# Designing a minibinder for a bacterial single-stranded DNA-binding protein

The target, a bacterial single-stranded DNA-binding protein: MYGEATFSIIGNVGQIRQAGSTLKVSLCANYSRKDNRGNWADDPHWNTVTVFHEPTQKFIREYVRKGDMVRVTGVMREGRYDKDGETVFTHDLISLRFSRLGPKREDSEAEPQPPAPAGDDLDDKIPF

The starting binder: SPPPTPEEIEEEMMRRMAEAVLRVPDAFRREGSEGSKEERDRAISRAQTEYYEEMERRKAAAQ

Computed backbone of the complex, before any changes:
Amino acid sequence: MYGEATFSIIGNVGQIRQAGSTLKVSLCANYSRKDNRGNWADDPHWNTVTVFHEPTQKFIREYVRKGDMVRVTGVMREGRYDKDGETVFTHDLISLRFSRLGPKREDSEAEPQPPAPAGDDLDDKIPF
Amino acid sequence: SPPPTPEEIEEEMMRRMAEAVLRVPDAFRREGSEGSKEERDRAISRAQTEYYEEMERRKAAAQ
């Protein structure tokens, strides 16, 4: 085996956004830990995964809401495309397995969130 | 040799799916104006669907 670039994220769903024929799903992995006083401190880290698989997209639209905890595993792939005569490079986190673990604890039940508007693609920067 | 377990089937099929996804050509190959970004995206989706369906067939056959 020559090379492998994989990821595994357990995190809370942020935005679910249609991007052409794909869904882009932002995920917050919070690396919470106790500080020197014994208090819990948040350490949120956001990543966006891309879901190409049509049946998985349908599952997400029907059952996955902002705040839900999910596990996503997949592969990392560098991509590129032309935009107005320039080559743009991307780093894709391609979902291969997408599992809903449950709602955010406490009061995380939220109404379904519509996909983010198309147009401004923020693959290298997550809008929050 | 004994037949694979459902877990072994899933692990092998996920490995093959990952390879197939990574081997889909970039949308920027311009040798004949084939392979747009949208075509690449659909090819990835199709590859995943094929491997998921094959995985389920193999798991069912192992029961």

All structures and binding effects here are predicted by computer, not measured in a laboratory.

## Both helices and the strands they face

Does changing the binder's methionine 14 to glutamine, alanine 18 to leucine, arginine 40 to leucine and glutamine 48 to lysine tighten binding? No, predicted binding is far weaker, with no reliable pose. In the starting design, Met14 rests on target Arg97, Arg40 forms a salt bridge with target Asp92, and Gln48 hydrogen-bonds to the target's Ser95 backbone. Any of these could be lost. The starting design remains the incumbent, the best so far.

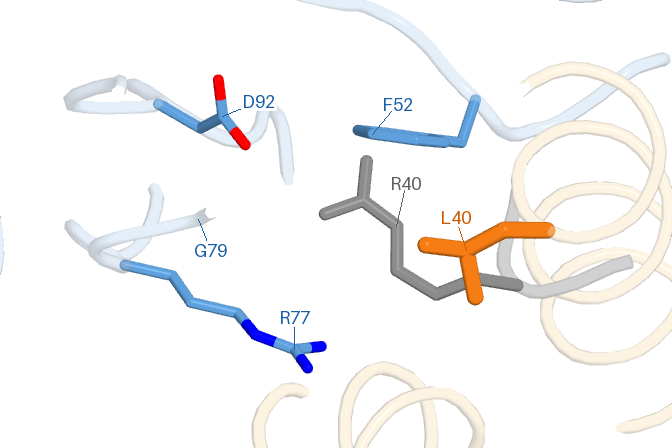
Arginine 40 to leucine, overlaid on the earlier pose near target Arg77 and Asp92, with the old side chain gray, the new orange and target residues blue. Dashes in these pictures mark polar contacts in a single prediction; the description keeps to bonds found in a majority of the models.

Do glutamate 10 to aspartate, alanine 18 to aspartate, aspartate 26 to asparagine and arginine 42 to isoleucine favour or disfavour binding? They strongly disfavour it in the prediction, which finds no dependable pose. Glu10 normally pairs with target Arg97, while the other three only graze the target. Asp18 may put a charge against the target's nonpolar Val75 and Leu96.

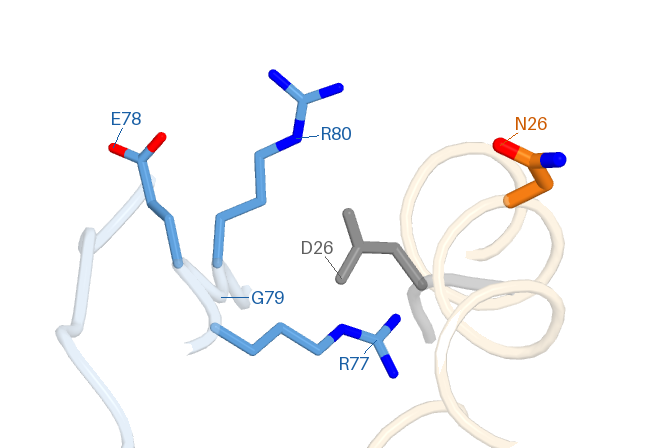
Aspartate 26 to asparagine, overlaid on the earlier pose beside target Arg77 through Arg80.

Suppose we change alanine 18 to phenylalanine and serine 45 to methionine: would the binder be poorer? Yes, it is predicted to be far poorer, and its placement is uncertain. Methionine cannot replace Ser45's hydroxyl in hydrogen-bonding to the target's Phe52 backbone, and both new side chains may be too large.

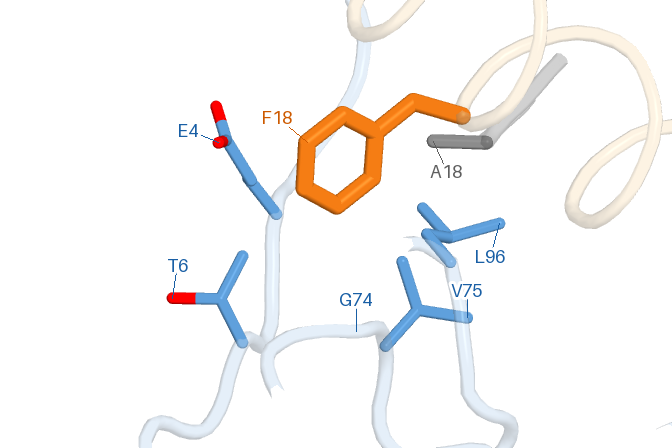
Alanine 18 to phenylalanine near target Val75 and Leu96.

Before ordering valine 21 to alanine, isoleucine 44 to alanine, glutamine 48 to valine and tyrosine 52 to isoleucine, should we expect harm? Yes, predicted binding suffers badly and no convincing pose emerges. Val21 covers target Ile94, Ile44 covers target Phe52, and Gln48 and Tyr52 lie against target His53 while hydrogen-bonding to target backbone. Shorter side chains probably cannot reach these partners.

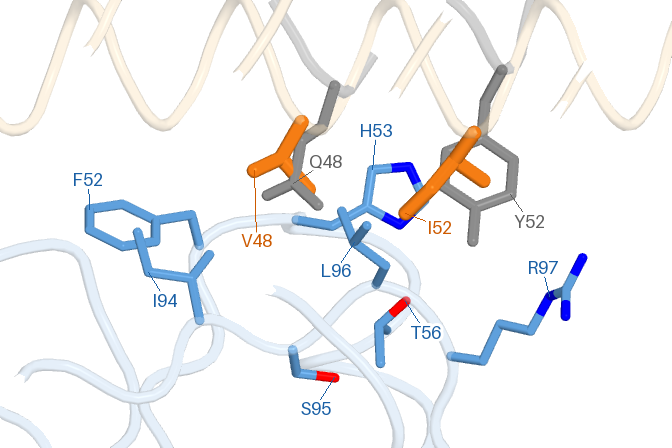
Glutamine 48 to valine and tyrosine 52 to isoleucine near target His53, Ser95 and Leu96.

Do methionine 17 to leucine, alanine 18 to methionine and glutamate 38 to threonine improve binding? No, computed binding falls sharply, leaving no trustworthy pose. Met17's contact with target Leu96 and Glu38's hydrogen bond to target Ser21 are at stake. Every candidate so far that enlarges Ala18 fares badly, which suggests limited room there.

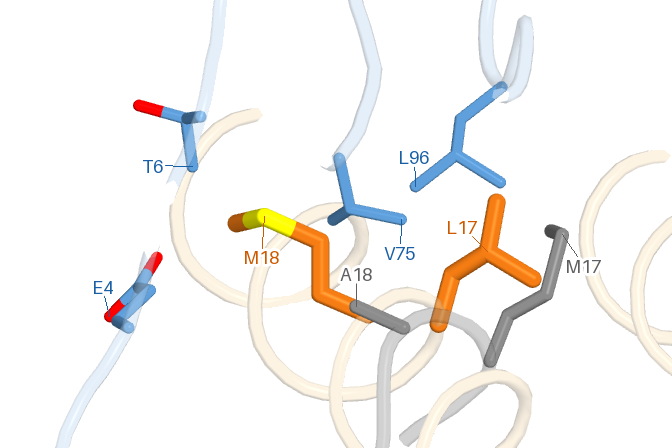
Alanine 18 to methionine and methionine 17 to leucine near target Val75 and Leu96.

## The second helix at target Phe52 and His53

Taken together, are arginine 30 to glutamate, glutamate 38 to lysine, isoleucine 44 to valine and glutamine 48 to methionine helpful, harmful or neutral? They are predicted to be neutral, so the incumbent stays. Met48 trades a hydrogen bond for contact with target Leu96, Val44 still meets target Phe52, and position 30 makes no lasting contact. Lys38 drops the bond to target Ser21. The binder also shifts, losing backbone hydrogen bonds to target Arg77 and Phe28's contact with target Arg80. Gains and losses may cancel.

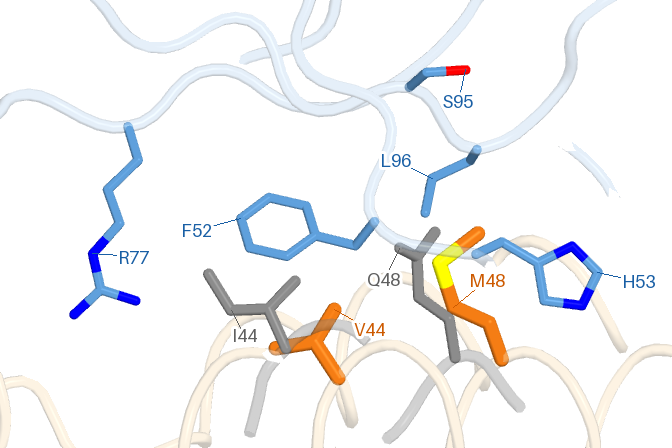
Glutamine 48 to methionine and isoleucine 44 to valine near target Phe52, His53 and Leu96.

Does a candidate with glutamate 34 to alanine and glutamine 48 to methionine bind more tightly than the incumbent? Yes, it is predicted to, and it becomes the incumbent. Met48 gives up the hydrogen bond to target Ser95 but spans target His53 and Leu96, a surface suited to a flexible nonpolar chain. Loop position 34 has no steady contact either way, so Met48 is the likelier cause, though it is not tested alone.

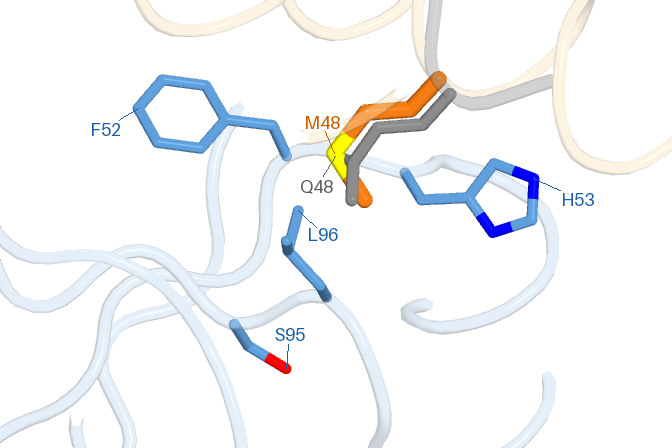
Glutamine 48 to methionine near target His53, Ser95 and Leu96.

## The first helix from target Arg77 to Arg97

Is binding favoured or disfavoured by glutamate 7 to alanine, glutamate 19 to arginine, proline 25 to leucine and glutamate 38 to lysine? It is favoured in the prediction, and all four carry forward. Leu25 lies against target Arg77, which proline only brushed, and Arg19 reaches target Tyr2. Ala7 stays clear, and Lys38 loses the hydrogen bond to target Ser21.

The pose shifts too. Binder Arg15 gains a salt bridge with target Glu4, Met14 reaches target Leu96, and Asp41 meets target Ser21. Meanwhile Val21 loosens from target Ile94, and backbone hydrogen bonds to target Arg77 disappear. No single change can take the credit.

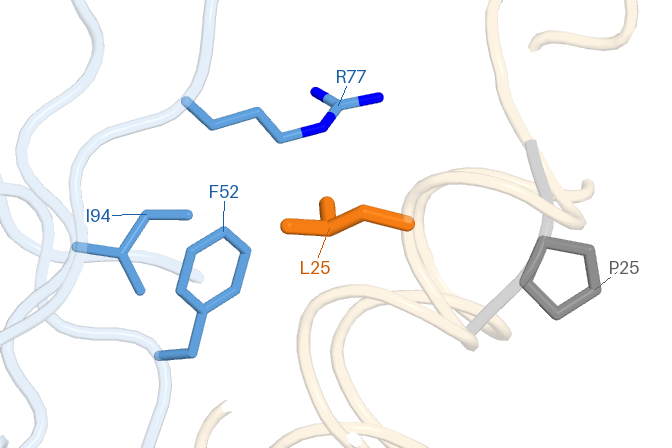
Proline 25 to leucine near target Phe52, Arg77 and Ile94, with the old binder overlaid on the new pose.

Would alanine 18 to serine with methionine 55 to phenylalanine make a poorer binder? Yes, the prediction is poorer, and the pair is dropped. Phe55 gains contact with target Arg97, and Ser18 grazes target Val75 and Leu96 as alanine does. These contacts do not explain the decline, although a hydroxyl may suit that nonpolar spot badly.

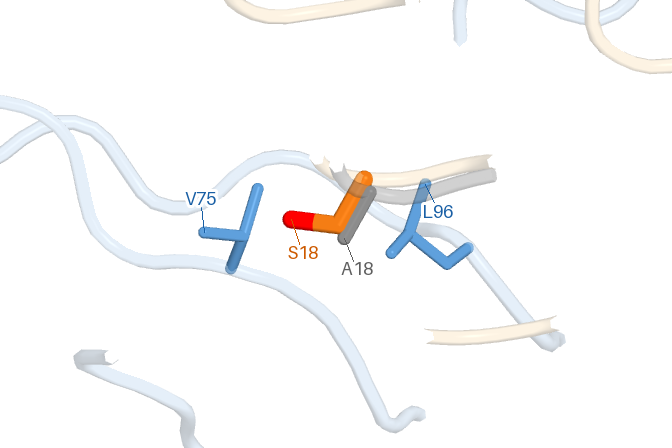
Alanine 18 to serine beside target Val75 and Leu96.

Would it hurt to order glutamate 10 to aspartate, methionine 14 to leucine, alanine 18 to phenylalanine and leucine 22 to tryptophan? Yes, expected binding suffers greatly. Asp10 and Leu14 keep their predecessors' contacts, and Phe18 presses on target Val75. Trp22, however, loses leucine's hold on target Val75 and Arg77. The two large rings, a helical turn apart, may crowd each other.

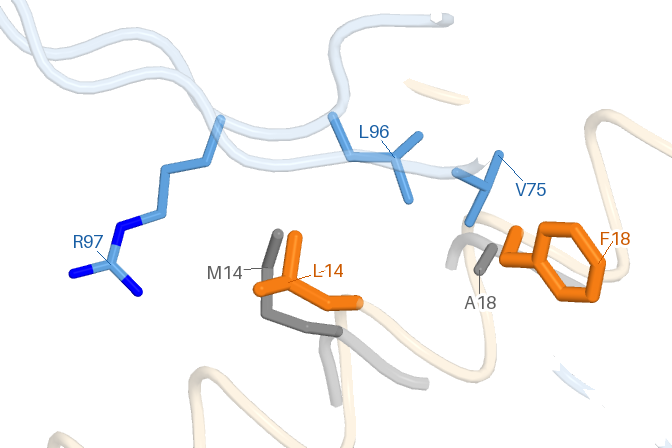
Methionine 14 to leucine and alanine 18 to phenylalanine near target Val75, Leu96 and Arg97.

## Charges and hydrogen bonds around the nonpolar patch

Does binding rise with glutamate 10 to arginine, serine 45 to asparagine and lysine 59 to leucine? No, it is predicted to fall steeply. Asn45 keeps serine's contacts with target His53 and Glu54 and adds a hydrogen bond to the target's Phe52 backbone, while position 59 stays clear. The likely culprit is Arg10, which replaces a salt bridge to target Arg97 with repulsion.

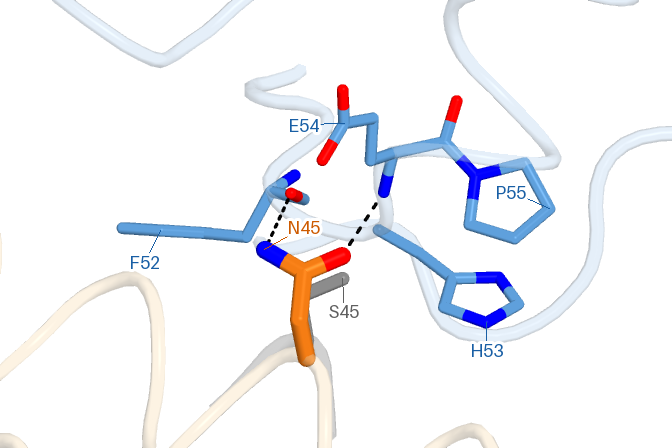
Serine 45 to asparagine near target Phe52, His53 and Glu54.

How do glutamate 10 to aspartate, alanine 18 to glycine and isoleucine 44 to valine rate: helpful, harmful or neutral? They are computed to help, making this candidate the incumbent. Asp10 keeps the bridge to target Arg97, Gly18 still skims target Val75 and Leu96, and Val44 stays on target Phe52. Binder Leu25 now reaches that ring too, while Ser45 leaves target His53. Smaller side chains may let the helices settle closer, but the contribution of each is unknown.

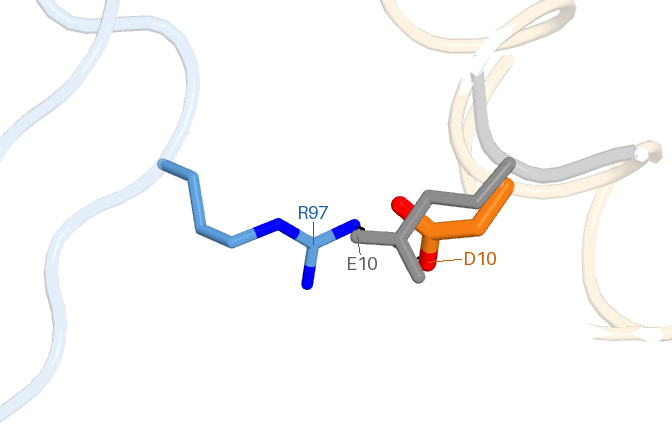
Glutamate 10 to aspartate beside target Arg97.

Do arginine 29 to glutamate, arginine 42 to glutamine and threonine 49 to glutamine give tighter binding? No, predicted binding is about the same, and the incumbent stays. Glu29 replaces repulsion from target Arg77 and Arg80 with a salt bridge to the former, but loses a hydrogen bond to the target's Glu78 backbone, perhaps an even trade. Gln42 still grazes target Glu54, and Gln49 keeps the hydrogen bond to target His53.

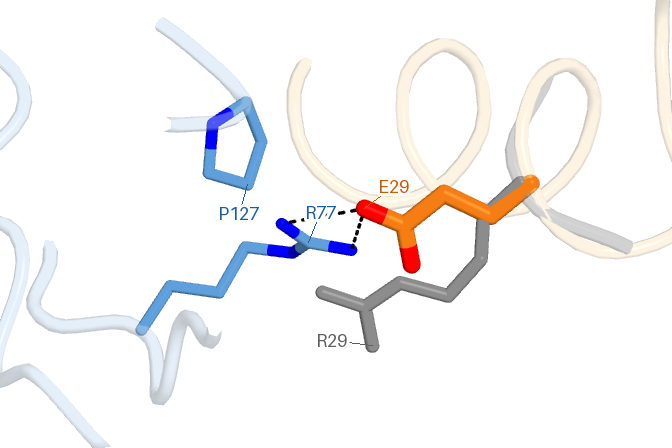
Arginine 29 to glutamate near target Arg77 and Pro127, with the old binder overlaid on the new pose.

## The face over target Phe52, Val75 and Leu96

Do valine 21 to histidine, leucine 25 to phenylalanine, lysine 38 to phenylalanine and tyrosine 52 to arginine favour or disfavour binding? The prediction strongly disfavours them and yields no credible pose. Lys38 is peripheral, but His21 would bring a polar ring toward target Ile94 and Leu96. Leu25's fit against target Phe52 and Arg77 may be disturbed, as may Tyr52's hold on target His53 and Leu96.

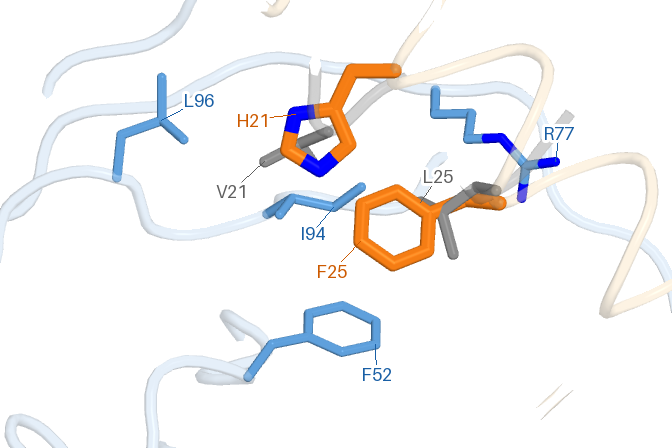
Leucine 25 to phenylalanine and valine 21 to histidine, overlaid on the earlier pose near target Phe52, Arg77, Ile94 and Leu96.

Suppose we change arginine 15 to glutamine, glycine 18 to lysine, leucine 25 to phenylalanine and methionine 48 to isoleucine: is the binder poorer? Yes, far poorer by prediction, despite new contacts. Lys18 bridges to target Glu4 as Gln15 withdraws from it, and presses on target Thr6, Val75 and Leu96. Phe25 adds target Ile94, and Ile48 keeps methionine's partners. Elsewhere, binder Arg29 loses its backbone hydrogen bond and Arg40 approaches the like-charged target Arg77. The added bulk may wedge the binder out of position.

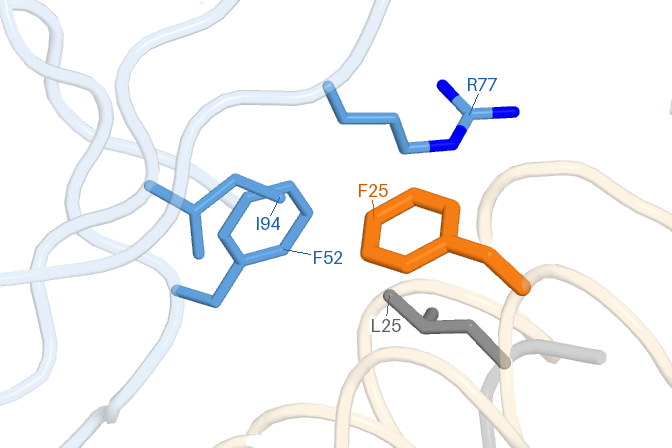
Leucine 25 to phenylalanine near target Phe52, Arg77 and Ile94.

Before we order methionine 14 to phenylalanine, leucine 22 to threonine, arginine 29 to asparagine and methionine 55 to valine, do they hurt binding? Yes, modelled binding suffers, so they are set aside. Phe14 spreads from target Arg97 onto Thr6, Thr73, Gly74 and Leu96. Binder Asp26 gains a bridge to target Arg77, and Lys37 touches target Phe128. However, Thr22 loses leucine's packing on target Val75 and Arg77, Asn29 loses the backbone hydrogen bond, and Val55 falls out of reach. These losses seem to outweigh the gains.

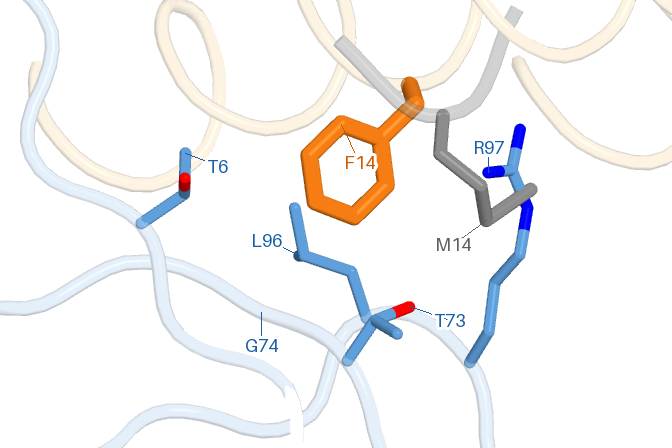
Methionine 14 to phenylalanine near target Thr6, Thr73, Gly74, Leu96 and Arg97.

Do aspartate 10 to tyrosine, glycine 18 to phenylalanine and threonine 49 to leucine make binding better? No, it is predicted to be far worse, with no settled pose, and the incumbent stays. Tyr10 cannot form a salt bridge with target Arg97, Leu49 cannot hydrogen-bond to target His53, and Phe18 again probably lacks room.

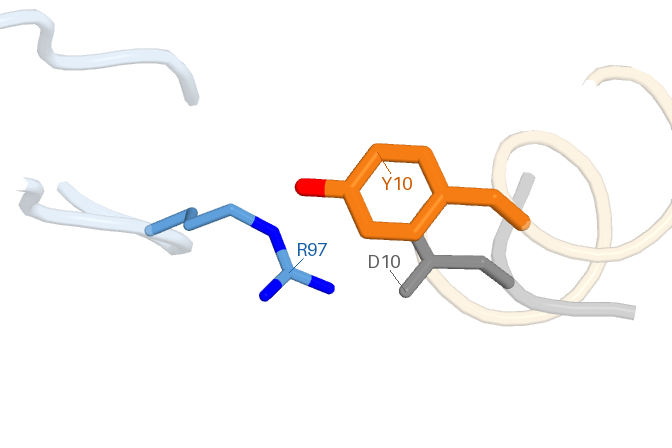
Aspartate 10 to tyrosine, overlaid on the earlier pose beside target Arg97.

## What this target wants from a binder

The best design overall: SPPPTPAEIDEEMMRRMGRAVLRVLDAFRREGSAGSKKERDRAVSRAMTEYYEEMERRKAAAQ

It carries Ala7, Asp10, Gly18, Arg19, Leu25, Ala34, Lys38, Val44 and Met48. It is predicted to bind far better than the starting design, with a confidently modelled interface.

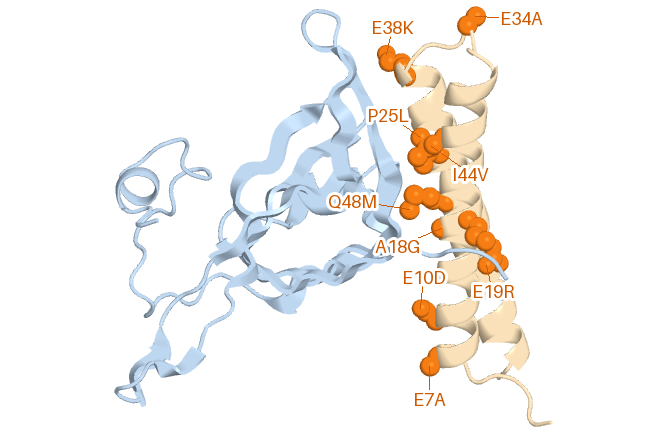
The final complex, with the target pale blue, the binder pale orange and side chains that differ from the start as orange spheres.

On the first helix, the predictions favour an acid at position 10 and methionine at 14 against target Arg97, with Arg15 on target Glu4 and Met17 on target Leu96. They favour glycine or alanine at 18, flanked by moderate nonpolar side chains: Leu22 on target Val75 and Arg77, and Leu25 on target Phe52 and Arg77. Position 29 appears to accept either charge.

On the second helix, they favour Asp41 and a branched nonpolar residue at 44 against target Phe52, with Ser45 bonding to the target's Glu54 backbone. Target His53 is best met by Met48, a hydrogen-bonding side chain at 49 and Tyr52, with Met48 and Tyr52 also engaging target Leu96.

Since changes always come in groups, these preferences are inferences. The predictions argue against bulk or polarity at 18, a positive charge at 10, replacing Leu22 or Tyr52, and assuming that more contact means tighter binding.